Q: The target is the transcription negative regulator ChrR from Candidatus Rokubacteria bacterium: MATPPVSIFVEAEKVPWVERRPGVFWKTLWEDADGRHKAVLMRYDKGAVIPRHRHVGDEQIWVLEGAVGDDAGVCTAGNYARRPPGCVHTVTSPSGALVLAVISGPTEPV

The starting nanobody, numbered sequentially rather than by an antibody scheme, is: QVQLQESGGGLVQAGGSLRLSCAASGSIAGAALVGWYRQAPGKEREFVATILRDGLILYADSVKGRFTISRDNAKNTVYLQMNSLKPEDTAVYYCAVDLGVDIDGDYGVSYWGQGTQVTVSS

Computed backbone of the complex, before any changes:
Amino acid sequence: MATPPVSIFVEAEKVPWVERRPGVFWKTLWEDADGRHKAVLMRYDKGAVIPRHRHVGDEQIWVLEGAVGDDAGVCTAGNYARRPPGCVHTVTSPSGALVLAVISGPTEPV
Amino acid sequence: QVQLQESGGGLVQAGGSLRLSCAASGSIAGAALVGWYRQAPGKEREFVATILRDGLILYADSVKGRFTISRDNAKNTVYLQMNSLKPEDTAVYYCAVDLGVDIDGDYGVSYWGQGTQVTVSS
Repeated sequence: MATPPVSIFVEAEKVPWVERRPGVFWKTLWEDADGRHKAVLMRYDKGAVIPRHRHVGDEQIWVLEGAVGDDAGVCTAGNYARRPPGCVHTVTSPSGALVLAVISGPTEPV
Repeated sequence: QVQLQESGGGLVQAGGSLRLSCAASGSIAGAALVGWYRQAPGKEREFVATILRDGLILYADSVKGRFTISRDNAKNTVYLQMNSLKPEDTAVYYCAVDLGVDIDGDYGVSYWGQGTQVTVSS
């Protein structure tokens, strides 16, 4: 006997930051049972860099504060960017950033 | 699995120079990022300089022209040459390495050193 799922509410301020790379922190707000789909807050310290990588999955981001960029452009606060499968880039944040990311699948180093 | 140990910090007068070293206990030759960060008392840790695997070198604006990052892969060592030091460079300096390997489905593996104190007196 199954009941319908209900809304999931998360108090982000109670989720701890985990440093995934030098100067890049995650709070996982939600992930599915096998970890394939995630919603995370990402915080970039000033000067943080995510080294060159390829997206195997899909990533959608909304910048909440500051900006993140790559050689194709810069996404500033209030704006959206999508990293489709196959995208290769180095991500930088000279000013720092706070970003909401919805992630479907992994990245790989190149 | 990789341990990092900084050395070369100390007390120096303004205008002076120091060279920091970061010795790694394992190979860093393929690391996606090696870098230096610093933290002054009561302040957030801040970026100083990095070398990326593709050879790109980045510096914080506050240190450009005065600091030089380099690496010696044979010695598994990263260096920071600091010239024209200023009192505002006073901080604990940390070495960081991001190996950029996928372990158990995670994006990368990163390590930090314990830090070395740099104090610049006027």

A: All structures and binding outcomes here are a model's predictions, not laboratory measurements.

Q: What do the nanobody changes G100H and S110E do?

A: In CDR3, G100 grazes target R21 and P109, and S110 rests on target P22. The mutant is predicted to bind more weakly than the start. It has no reliable pose, so contacts cannot show which change is responsible.

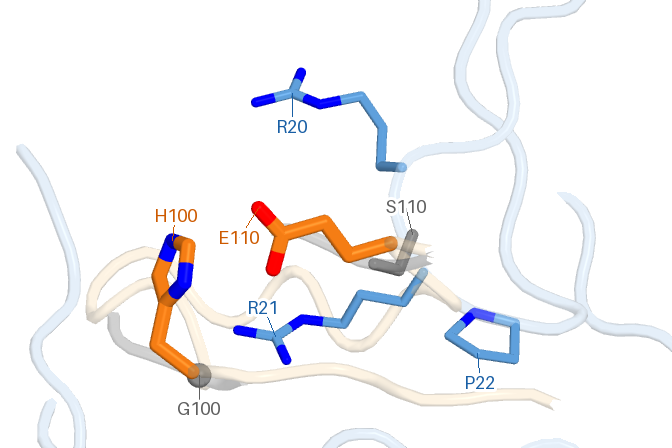
G100H and S110E near target R20, R21 and P22, with old side chains gray, new ones orange and target residues blue. Throughout, dashed lines are the polar contacts of just the one model drawn; the text follows the consensus of the predictions, so the two can differ.

Q: What about A32V with S110G?

A: A32 in CDR1 lies against target P51, and S110 against target P22. Predicted affinity is lower, and the pose is uncertain. Valine may crowd one proline, or glycine may give up contact with the other.

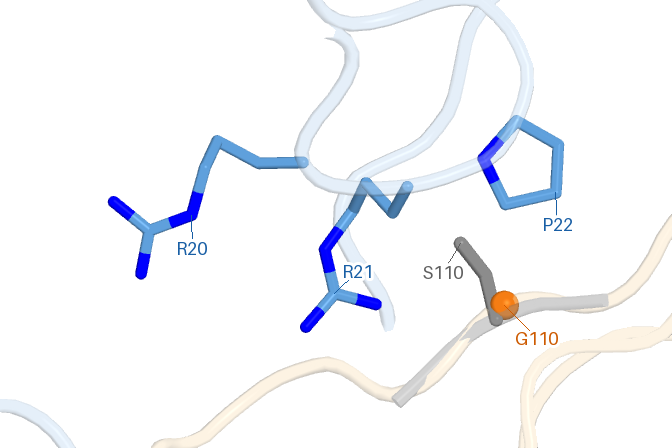
S110G near target R20, R21 and P22.

Q: And L33G alone?

A: L33 in CDR1 also sits against target P51. This mutant comes out behind in the prediction, without a dependable pose. Glycine probably removes useful nonpolar contact with the proline ring.

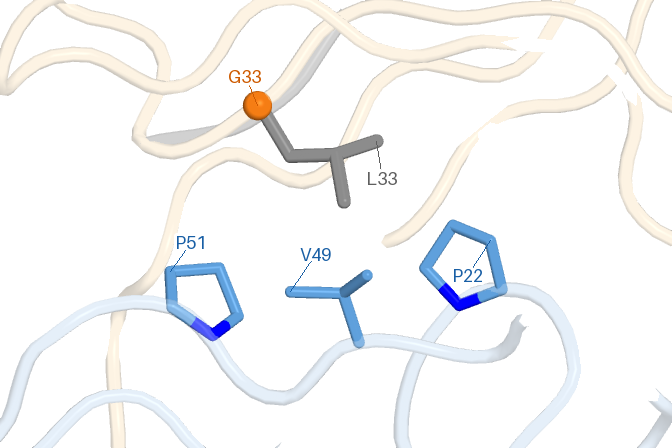
L33G near target P22, V49 and P51.

Q: How do G105S and G108V fare?

A: In CDR3, G105 has no lasting contact, while G108 brushes target R20 and R21. The pair is predicted to strengthen binding, giving a new best design so far. S105 makes a backbone hydrogen bond to target R20, and V108 skims target V18, E19 and R20. Binder I103 now meets target T107, although binder D106 nears the like-charged target E31. Replacing two flexible glycines may steady the loop.

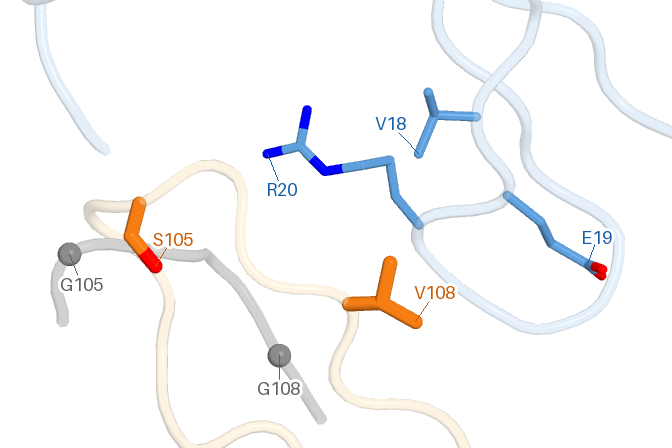
G105S and G108V near target V18, E19 and R20.

Q: What does Y107R do on that background?

A: Y107 in CDR3 lies against target W26 in the starting design but now has no steady partner. Predicted affinity is about the same, so tyrosine stays. Arginine only grazes target R20, suggesting that this side chain contributes little here.

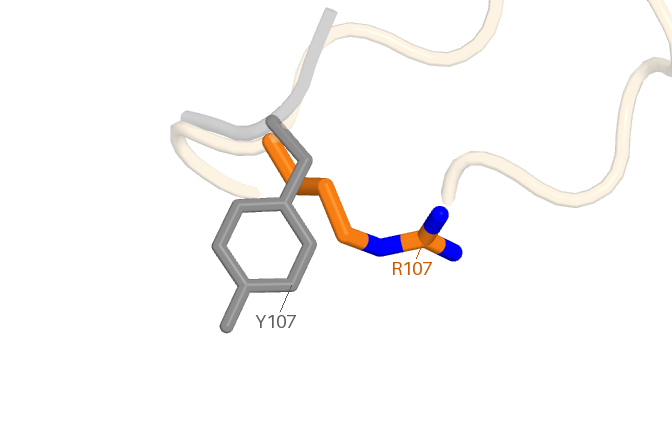
Y107R, with no target residue close enough to draw.

Q: And L33N with L58F?

A: L33 rests on target P51, while L58 in CDR2 lightly touches target V49 and T92. The mutant is predicted to bind far more weakly and cannot be placed reliably. Polar asparagine may suit the proline poorly, though the larger phenylalanine could also contribute.

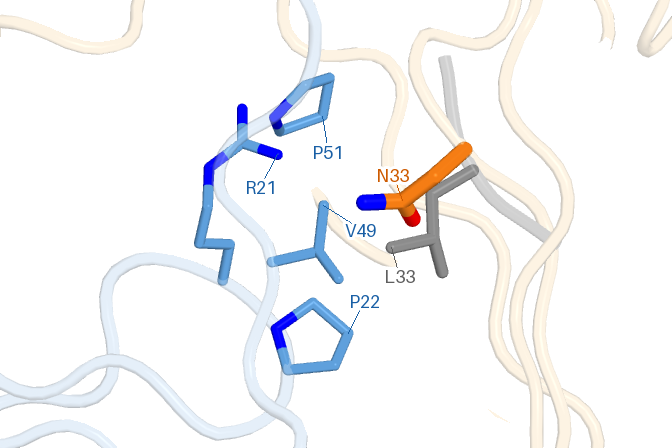
L33N near target R21, P22, V49 and P51.

Q: What happens with R53H and I103S?

A: R53 in CDR2 hydrogen-bonds to the backbone of target V110, and I103 in CDR3 leans on target T107. The prediction is roughly level with the best design so far, and neither change is kept. H53 has no steady contact, while S103 hydrogen-bonds to target T107. The loss and gain may cancel, or both may be minor.

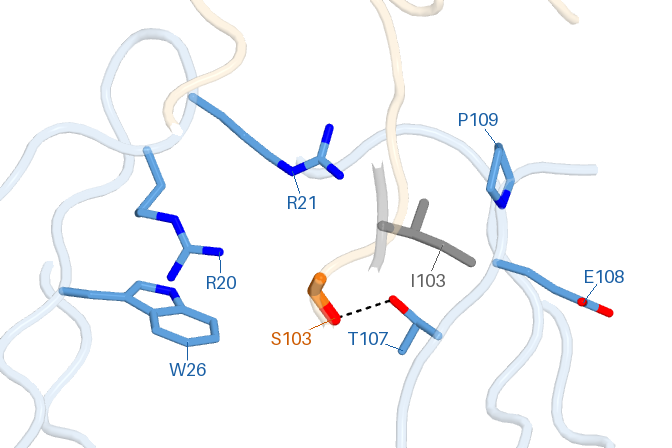
I103S near target W26, T107, E108 and P109.

Q: How about D54Y with G100F?

A: D54 in CDR2 just reaches target R52 and T90, and G100 grazes target R21 and P109. Predicted affinity is much lower. No trustworthy pose emerges, but there may be too little room for one or both aromatic rings.

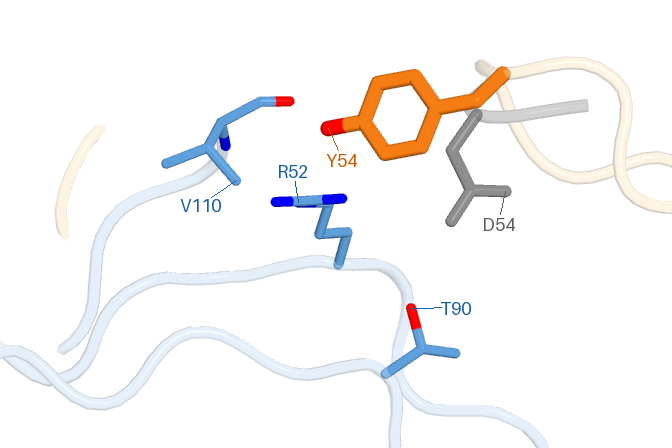
D54Y near target R52, T90 and V110.

Q: And A96W with D106Y?

A: In CDR3, A96 touches target P22. D106 lies against target R20 and forms a salt bridge with it, close to target E31. The mutant comes out far behind in the prediction, its pose unresolved. Tyrosine cannot keep the salt bridge, and tryptophan may overfill the alanine's space; either could matter.

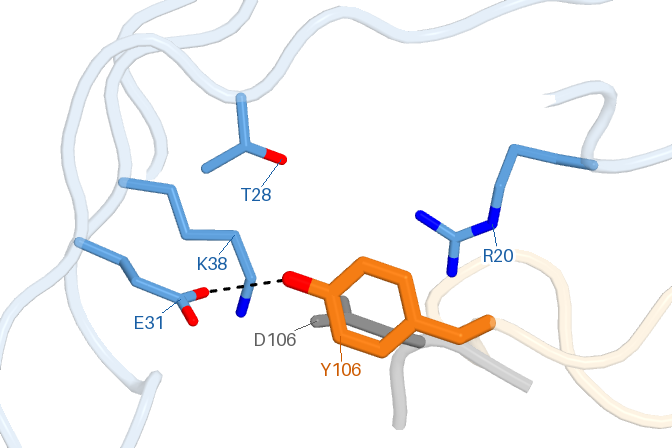
D106Y near target R20, T28, E31 and K38.

Q: What about S105R with D106I?

A: Both original residues engage target R20, S105 by a backbone hydrogen bond and D106 by its salt bridge. These changes are predicted to weaken binding greatly, leaving no reliable pose. Removing a negative charge and adding a positive one beside an arginine plausibly outweighs any relief from repulsion by target E31.

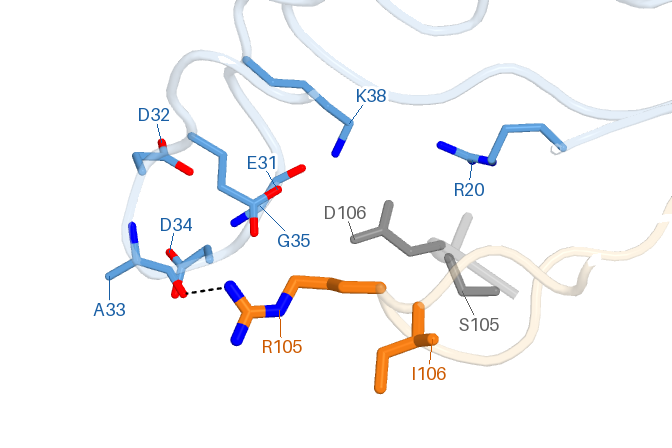
S105R and D106I near target R20, E31 and K38.

Q: What does S110I do alone?

A: S110 now sits against target R21 and P22. The mutant is predicted to bind more tightly and becomes the best design so far. Isoleucine keeps both partners, probably offering more nonpolar surface to the proline ring and the arginine's hydrocarbon stem.

The pose also shifts. Binder L58 settles on target V49, and binder S105 gains backbone hydrogen bonds to target R21 and T107. Binder A96, I103 and D104 lose their packing against target P22, T107 and P106, respectively.

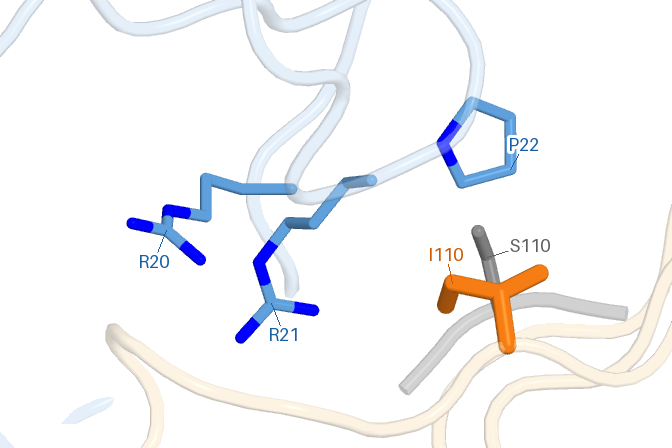
S110I near target R20, R21 and P22.

Q: And L33A with V108Y?

A: L33 still meets target P51, and V108 now rests on target R21. Predicted affinity is far lower, with no dependable pose. Alanine may be too short to replace leucine, consistent with L33G, but the bulky tyrosine could share the blame.

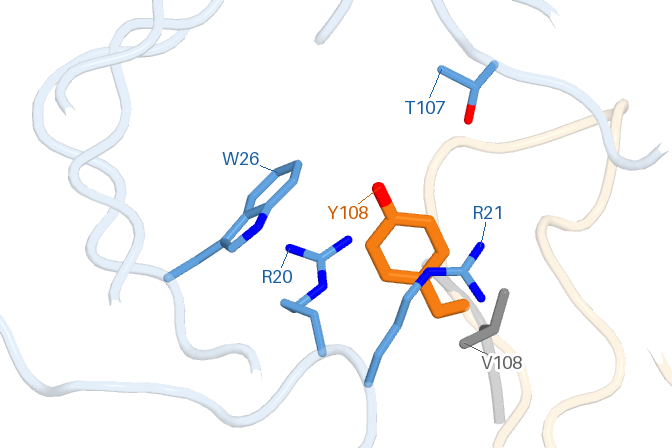
V108Y near target R20, R21, W26 and T107.

Q: How does G100T fare?

A: G100 only brushes target P109. Predicted binding is essentially unchanged, so glycine stays. In a shifted pose, threonine lies against target R21, binder D98 meets target P22, and binder D106 and V108 gain a salt bridge and packing, respectively, with target R20. Binder S105 loses its hydrogen bonds to target R21 and T107, which may offset those gains.

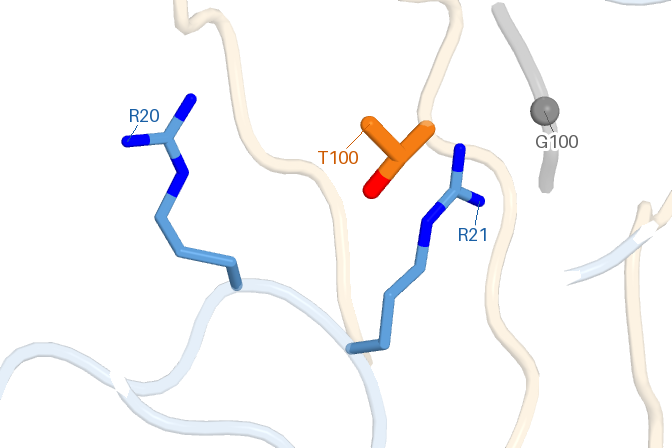
G100T near target R20 and R21.

Q: What about G100P with D104N?

A: Both CDR3 residues make only glancing contact, G100 with target P109 and D104 with target P106 and T107. The pair comes out ahead in the prediction and is carried forward. P100 has no steady partner, and N104 merely grazes target P109.

Elsewhere, binder L52 meets target P51, binder D98 meets target P22, and binder D106 gains a backbone hydrogen bond to target R21. Binder S105 loses its backbone bonds, and binder E44 is no longer near the like-charged target D45. The benefit may be indirect, through a stiffer loop or the removed charge.

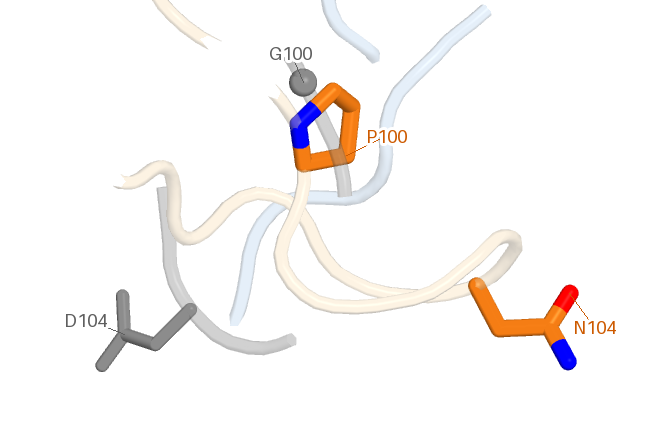
G100P and D104N, with no target residue close enough to draw.

Q: And L33E?

A: L33 remains against target P51. The change is predicted to weaken binding sharply, and the pose is uncertain. Burying a charge against proline is probably costly. With the glycine, asparagine and alanine mutants, this points to a need for a sizeable nonpolar side chain.

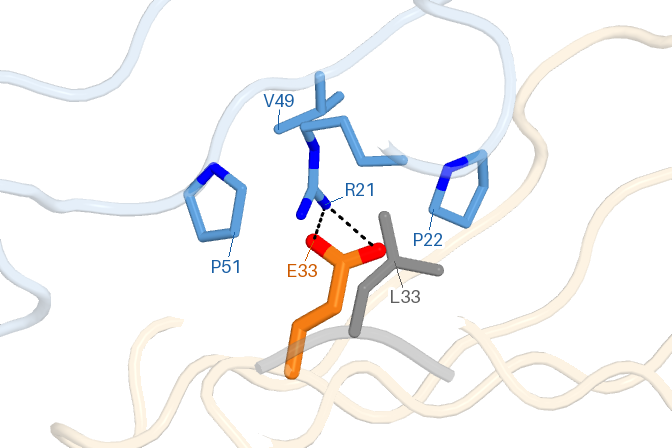
L33E near target R21, P22, V49 and P51.

Q: What do L52R and L58T do?

A: Both CDR2 leucines rest on target V49, and L52 also touches target P51. The mutant is predicted to bind much more weakly and has no settled placement. A charged residue and a shorter polar one likely match this hydrophobic patch poorly, though their effects cannot be separated.

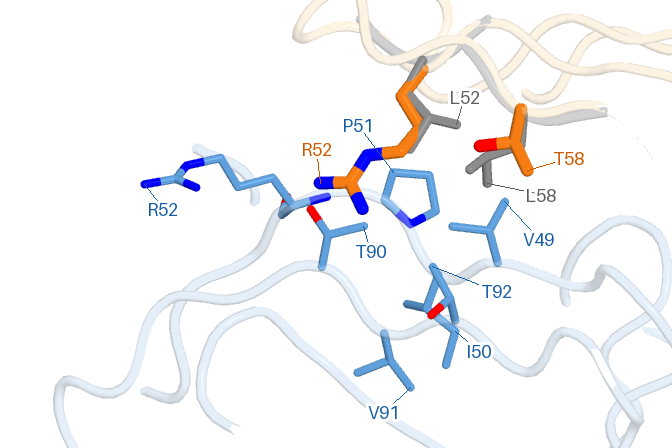
L52R and L58T near target V49, P51, T90 and T92.

Q: How about L99Y with P100T?

A: Neither CDR3 residue has a lasting target contact beforehand. Predicted affinity is higher, and both changes are kept. Y99 still has no steady partner and T100 only skims target R20 and R21, so their own contacts explain little.

The pose shifts, bringing binder V101 against target P109. Binder D102 meets target P106 and hydrogen-bonds to the backbone of target T107. Binder D106 loses its salt bridge and backbone bond to target R21 and its hydrogen bond to target T107. The pair may let the loop seat differently.

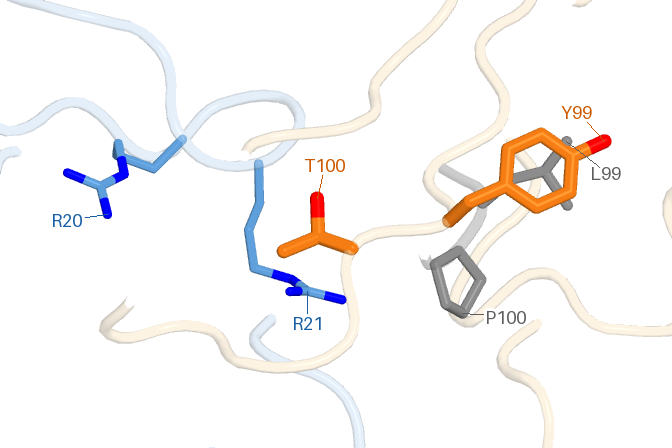
L99Y and P100T near target R20 and R21.

Q: Which design is best overall?

A: The one carrying L99Y, G100T, D104N, G105S, G108V and S110I, all in CDR3. It is predicted to bind far more tightly than the start, with a confidently modelled interface: QVQLQESGGGLVQAGGSLRLSCAASGSIAGAALVGWYRQAPGKEREFVATILRDGLILYADSVKGRFTISRDNAKNTVYLQMNSLKPEDTAVYYCAVDYTVDINSDYVVIYWGQGTQVTVSS

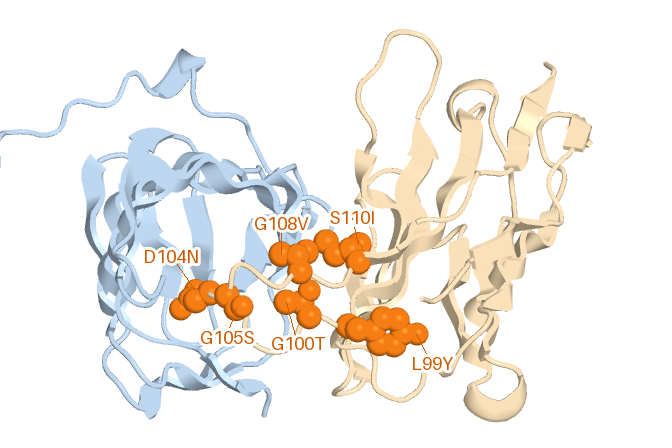
The final complex, with the target pale blue, the binder pale orange and side chains that differ from the start as orange spheres.

Q: What does this target want from a binder?

A: The predictions favor nonpolar cover for two patches. Target V49 and P51 are covered by binder A32, L33, L52 and L58, with the clearest evidence for leucine at 33. Target P22 is met by binder Y37, D98, I110 and W112, with isoleucine preferred over serine at 110.

They also favor a design with complementary charges: binder R45 pairs with target E19, binder D98 with target R21, and binder D106 with target R20 and K38. In CDR3, binder V101 to N104 add packing and hydrogen bonds along target G105 to P109. Nonpolar binder I103 also reaches target I50 and H53, and binder N104 reaches target W26. No mutant isolates these contacts in the final pose.

The predictions argue against shrinking or charging binder L33. Less certainly, because those changes come in pairs, they disfavor polar replacements for the CDR2 leucines, losing the acid at 106, and large rings at binder positions 54, 96, 100 and 108.